Target, a peroxiredoxin family protein from Puia sp.: MGYVTHLIYTPLIAFMALAAETFAQGTPPPAAIMPDFTFRTAPGKTLTPADIPRDKPALIVFVDVDCDHCRQAVQEMNDSAVLLSRVHLYIASLAAAPQLKAFAGKYGPRLKAEWLSDPDARNMVRFNPVRYPAMFLYSPDKRLLDYEDNVETIFRIERSIRAFRRL

Starting design, a 76-residue minibinder: SSNMTEEEIIELIEDIMEDIEEVKEYIKNIIENNDPGDEEAIEEIIGAIGEAIRFILFILELRAQLEEKREEKKRQ

Folding the sequences together gives this model.
């Protein structure tokens, strides 16, 4: 009578196989290739991947305007002008444009970034960030160099920006 | 990578020292291009000093890592 044994062990074997796949493979970083996005930046104006200059890496940061880690990371970036001059900086949020502008003015008033409102999440879903803030560093060839999320500092991204500089 | 070789640590320290020199040039340019007492220029200088301090703290952390690797080598 193998049918009773088959019914009991099949769900267990499937669970163990799924768990082994999870342990054997780390979760891949979101958006390993820069996705095709279209942010609306002003009436009649957009930002697409083709609009990003290719002379240095692009740093794309997703923030939640109500997130403590996001506020602190933006404040640190606001005081990191020399480091961040090495990237094209974009800061995106699901917040509507007025709320994002208020956040930028309060926590990043000296920060030289393009601030990108994405309230319908059309572009955010293409990146699929896990936690906020989510930081995506892309090479000029639009390949992901580094990803960091749910941190209040740019320390790890800073190391990756410097590593690219030596190439 | 969080597991850097001794050579990688030394190279990173050298990069950060160059960044500190760039911060010094950035501050000098602010001073040269603004009137004394310009409040926005003063705030920008204070921010740049903060950036330099963070770079110095990062170098101290890296030097501690480098010393740890050298001590491990001596014990072998």
């Amino acid at each position: 009578m193998g049918y009773v044994t088959h019914l009991i062990y099949t769900p267990l074997i499937a669970f163990m196989a799924l768990a082994a796949e999870t342990f054997a493979q780390g979760t891949p970083p979101p958006a390993a290739i820069m996705p095709d996005f279209t942010f609306r930046t002003a009436p009649g104006k957009t930002l697409t991947p083709a609009d990003i200059p290719r002379d240095k890496p692009a740093l794309i940061v997703f923030v939640d305007v109500d997130c403590d880690h996001c506020r602190q990371a933006v404040q640190e970036m606001n005081d990191s002008a020399v480091l961040l001059s090495r990237v094209h900086l974009y800061i995106a949020s699901l917040a509507a444009a007025p709320q994002l502008k208020a956040f930028a003015g309060k926590y990043g008033p000296r920060l030289k970034a393009e601030w990108l409102s994405d309230p319908d999440a059309r572009n955010m879903v293409r990146f699929n960030p896990v936690r906020y803030p989510a930081m995506f560093l892309y090479s000029p060839d639009k390949r992901l160099l580094d990803y960091e999320d749910n941190v209040e500092t740019i320390f790890r991204i800073e190391r990756s920006i410097r590593a690219f500089r030596r190439l | 990578s969080s597991n850097m070789t001794e050579e990688e640590i030394i190279e990173l320290i050298e990069d950060i020292m160059e960044d500190i020199e760039e911060v010094k040039e950035y501050i000098k340019n602010i001073i040269e291009n603004n009137d004394p007492g310009d409040e926005e220029a003063i705030e920008e200088i204070i921010g740049a000093i903060g950036e330099a301090i963070r770079f110095i703290l990062f170098i101290l952390e890296l030097r501690a890592q480098l010393e740890e690797k050298r001590e491990e080598k001596k014990r072998q």

The target site is largely helical. One side spans Glu76 to Arg86, with the loop residues Arg110 and Lys112 nearby, and the other runs from Phe155 to Arg166. All structures and changes in binding here are computed, and none is confirmed by experiment. Each variant mutates the parent, meaning the best binder so far.

Problem: Predict the consequence of Glu61→Arg for target engagement.

Solution: Probably much stronger engagement. The starting design has no reliable placement, whereas this variant docks with Arg61, in its second helix, against target Phe155. Arginine suits an aromatic neighbour, and the charge reversal may also help. This variant becomes the parent.

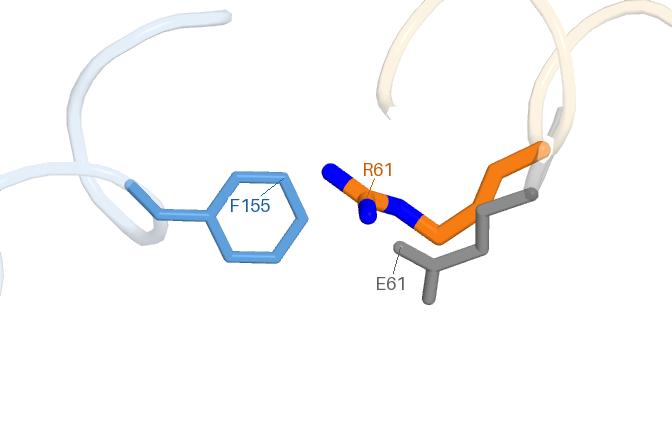
Glu61→Arg beside target Phe155, with the old side chain gray, the new one orange and target residues blue. Each close-up shows one of several predicted models, with close polar atoms joined by dashes; a bond that most other predictions lack is treated as absent in the text.

Problem: Classify Ile16→Met as affinity-enhancing, affinity-reducing or neutral in the prediction.

Solution: Strongly affinity-reducing, as modelled. Ile16, in the binder's first helix, rests against target Arg162, but with methionine no dependable complex forms. Both are hydrophobic, so shape or flexibility may matter. The parent stays.

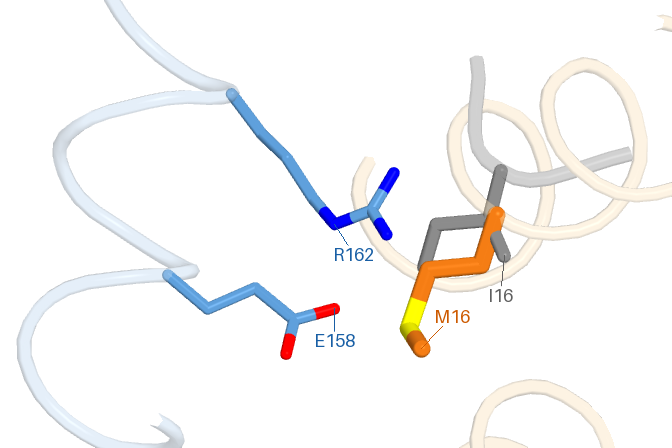
Ile16→Met with target Glu158 and Arg162.

Problem: Determine whether Ile16→Phe, Glu43→Phe and Phe58→Ser together retain, exceed or fall short of the parent's predicted binding.

Solution: They are predicted to fall short and are dropped. Phe16 still meets target Arg162, and Phe43 lies against target Arg110, which Glu43 only grazed. Ser58, however, gives up Phe58's packing on target Phe155 and Glu158. The binder shifts, and its Glu22 replaces Asp15 as the salt-bridge partner of target Arg86. No single mutation can be blamed.

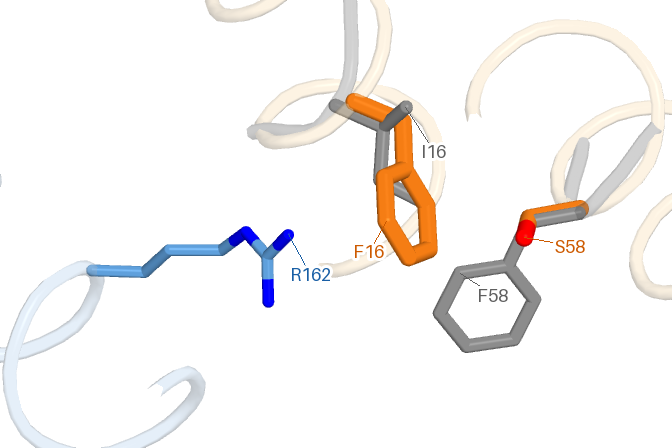
Phe58→Ser and Ile16→Phe with target Arg162.

Problem: True or false: Ile16→Thr would boost predicted affinity.

Solution: False; computed affinity falls sharply, and the parent stands. Isoleucine's contact with target Arg162 gives way to an uncertain placement. Threonine is smaller and more polar, and may cover the arginine's hydrocarbon stem poorly.

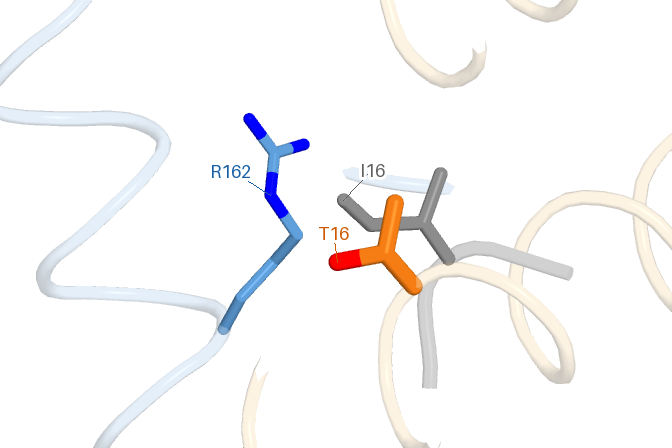
Ile16→Thr with target Arg162.

Problem: Is Glu44→Gln predicted to strengthen or weaken binding?

Solution: It is predicted to weaken it greatly and is discarded. Glu44, in the binder's second helix, lies against target Arg110, while the variant finds no convincing position. Glutamine has a similar shape, suggesting that the negative charge matters.

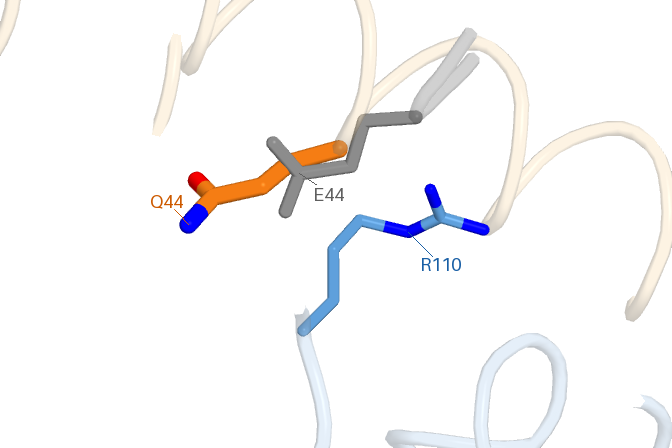
Glu44→Gln with target Arg110.

Problem: Evaluate Val23→Ile: better, worse or equivalent predicted binder?

Solution: A far worse binder in the model, so valine stays. Val23, in the first helix, makes a hydrophobic contact with target Val82. With isoleucine the docking becomes unreliable, perhaps because there is no room for another carbon.

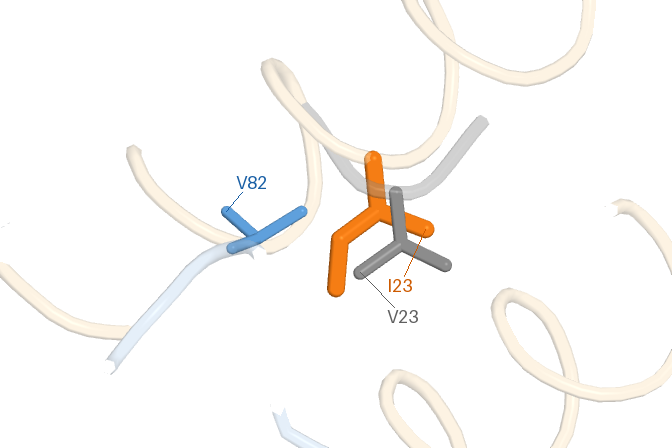
Val23→Ile with target Val82.

Problem: Predict the consequence of Glu51→Gln for target engagement.

Solution: Probably much weaker engagement, and the parent remains. Glu51, in the binder's second helix, nestles against target Ser80 and Val82 and hydrogen-bonds to the backbone of Ala81, Val82 and Leu83. The variant has no settled placement. A carboxylate can accept bonds from several backbone NH groups, which a neutral amide probably does less well.

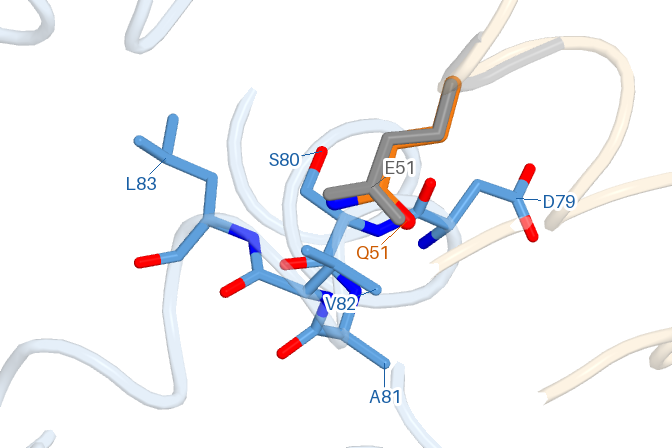
Glu51→Gln with target residues Asp79 to Leu83.

Problem: Classify Arg54→Pro as affinity-enhancing, affinity-reducing or neutral in the prediction.

Solution: Strongly affinity-reducing, as computed, and not kept. The binder's Arg54 touches target Glu76 and hydrogen-bonds to Ser80 and the Asp79 backbone. With proline, no credible complex emerges. Proline cannot donate those bonds and may also distort the second helix.

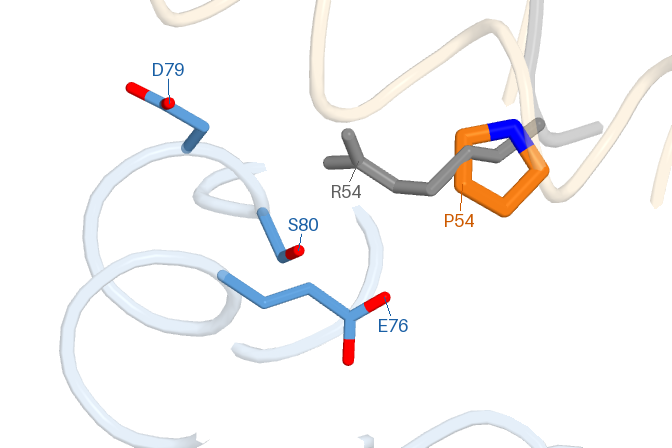
Arg54→Pro with target Glu76, Asp79 and Ser80.

Problem: Determine whether Glu44→Asp retains, exceeds or falls short of the parent's predicted binding.

Solution: It is expected to fall far short, so glutamate stays. In place of the contact with target Arg110, the whole binder's position is in doubt. Aspartate keeps the charge but is shorter and less helix-friendly, so charge alone seems insufficient.

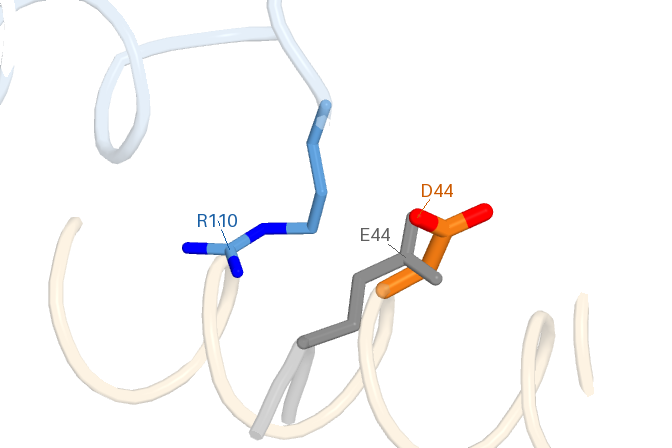
Glu44→Asp with target Arg110.

Problem: True or false: Ser1→Gly would boost predicted affinity.

Solution: False; modelled affinity drops steeply, and the parent holds. Ser1, at the binder's N-terminus, makes a backbone hydrogen bond to target Arg159, and the variant docks unreliably. Glycine has the backbone groups for that bond, so the contacts do not explain this.

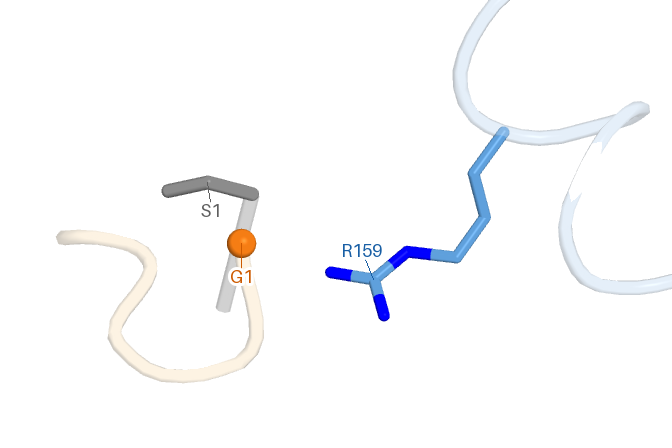
Ser1→Gly with target Arg159.

Problem: Is Glu51→Tyr predicted to strengthen or weaken binding?

Solution: It is predicted to weaken it greatly and is set aside. Glutamate's bonds to the target backbone at Ala81 to Leu83 give way to no clear binding mode. A bulky, uncharged ring probably cannot reproduce them.

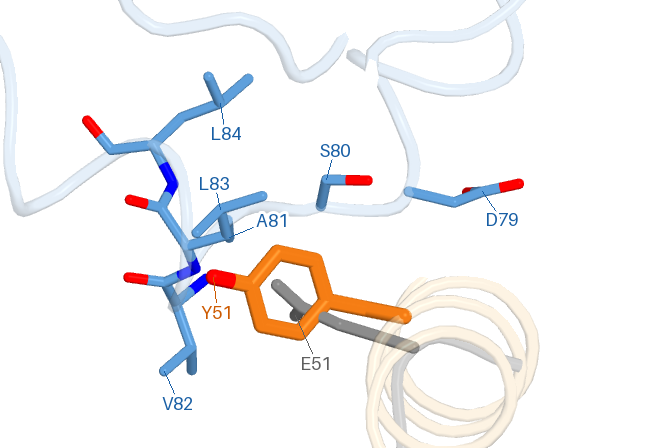
Glu51→Tyr with target residues Asp79 to Leu84.

Problem: Evaluate Glu51→His: better, worse or equivalent predicted binder?

Solution: A far worse predicted binder, and the parent is unchanged. Again the binder loses its defined position. Histidine can form hydrogen bonds, but like glutamine and tyrosine it lacks the carboxylate that this stretch of target backbone appears to prefer.

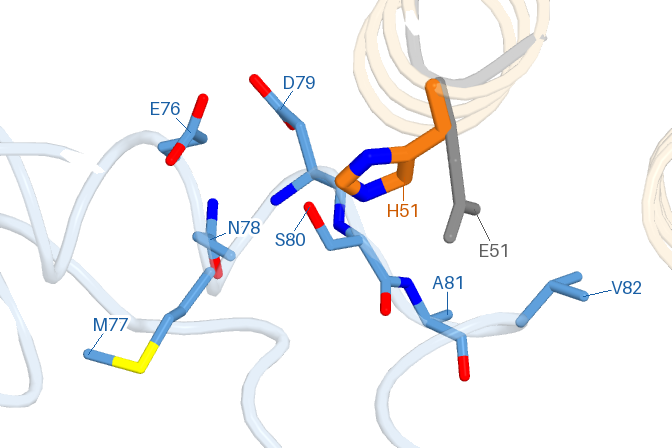
Glu51→His with target residues Glu76 to Val82.

Problem: Predict the joint consequence of Glu44→Asp, Arg54→Lys and Phe55→Asp for target engagement.

Solution: Probably much weaker engagement, so the set is dropped. In the parent, these second-helix residues meet target Arg110, the Glu76 to Ser80 stretch, and Val82 and Leu83, respectively. The variant has no trustworthy placement. Asp55 would put a charge against a hydrophobic patch, but Glu44→Asp alone already disrupts docking, so the other two cannot be judged.

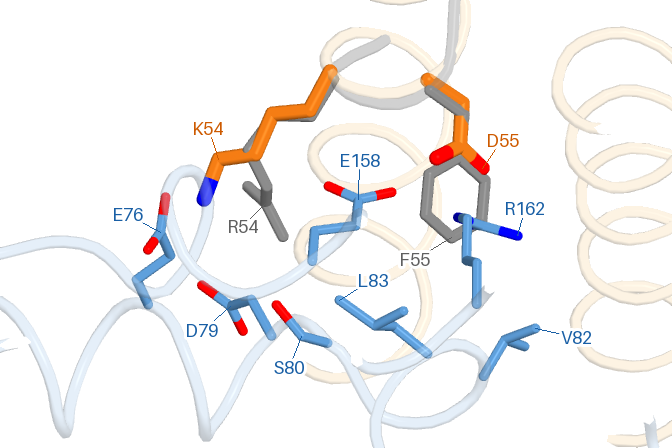
Arg54→Lys and Phe55→Asp with target residues including Asp79, Ser80, Val82 and Leu83.

Problem: Classify Ser1→Trp as affinity-enhancing, affinity-reducing or neutral in the prediction.

Solution: Affinity-reducing, as modelled, and not carried forward. Trp1 leans on target Phe155 in place of serine's backbone bond to Arg159. The binder's Asp15 trades salt bridges with target Arg86 and Arg162 for one with Arg166, its Glu22 pairs with Arg86, and its Asp19 leaves Val82. The aromatic contact apparently does not offset this rearrangement.

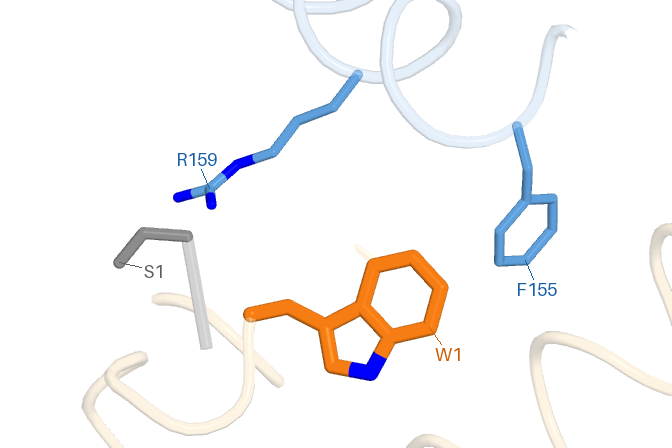
Ser1→Trp with target Phe155 and Arg159.

Problem: Determine whether Ser2→Glu, Thr5→Asn and Arg54→Lys together retain, exceed or fall short of the parent's predicted binding.

Solution: They are predicted to far exceed it, giving a new parent. Ser2 only brushed target Arg159, and neither Glu2 nor position 5, before or after, holds a lasting contact. Lys54 keeps arginine's hydrogen bonds to target Asp79 and Ser80 and now rests on Asp79 instead of Glu76.

Elsewhere, binder Glu11 gains contact with target Arg166, and binder Asp15 with Arg162 and Arg165. The Ser1 bond to Arg159, Leu12's contact with Arg162 and Asp15's salt bridge to Arg86 are lost. The first helix may sit better along the arginines, but no one mutation can take the credit.

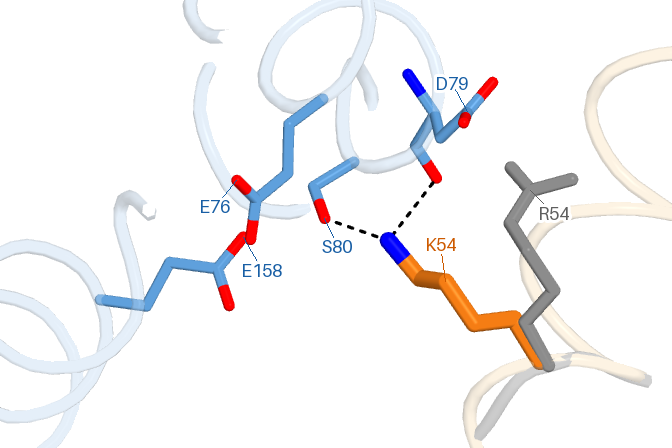
Arg54→Lys with target Glu76, Asp79, Ser80 and Glu158.

Problem: True or false: Glu11→Gln would boost predicted affinity.

Solution: True, computed affinity goes up, and the mutation is kept. Gln11, in the first helix, still lies against target Arg166 but loses glutamate's salt bridge to it. The contacts do not explain the gain, though removing a charge may ease repulsion within this acidic helix.

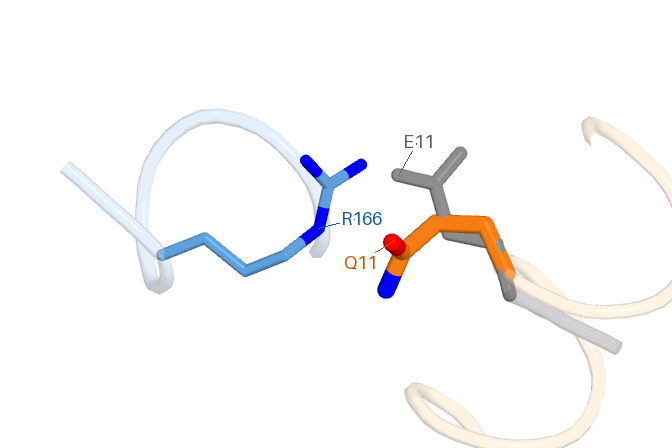
Glu11→Gln with target Arg166.

This variant is the best overall, predicted to bind far better than the start and with a confidently modelled interface. It carries Ser2→Glu, Thr5→Asn, Glu11→Gln, Arg54→Lys and Glu61→Arg.

Final design: SENMNEEEIIQLIEDIMEDIEEVKEYIKNIIENNDPGDEEAIEEIIGAIGEAIKFILFILRLRAQLEEKREEKKRQ

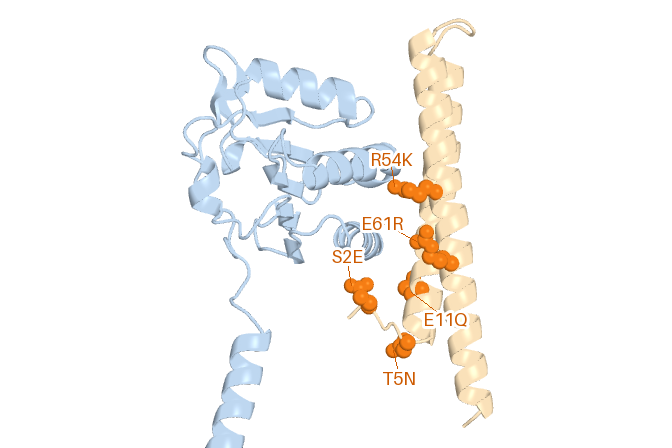
The final complex, with the target pale blue, the binder pale orange and side chains that differ from the start as orange spheres.

For this target, the predictions favor acidic binder residues facing its arginines. In the final model, Asp15, Asp19 and Glu22 form salt bridges across target Arg162, Arg165 and Arg166, and Glu2 now pairs with target Arg156. Binder Glu44 and Glu51 both pair with target Arg110, and Glu51 also holds the backbone at Ala81 to Leu83. More acid is not always better, however. Position 11 favors neutral glutamine, and position 61 favors arginine, although it makes no steady contact in the final model.

The models also place lysine at binder position 54 against target Glu76, Asp79 and Ser80, along with hydrophobic side chains: Ile16 on target Arg162, Val23 and Tyr26 on Val82, and Phe55 on Leu83. The predictions argue against neutralizing or shortening Glu44, swapping Glu51 for an uncharged residue, and putting proline at 54 or glycine or tryptophan at 1. Even mild changes such as Ile16→Met and Val23→Ile are disfavored.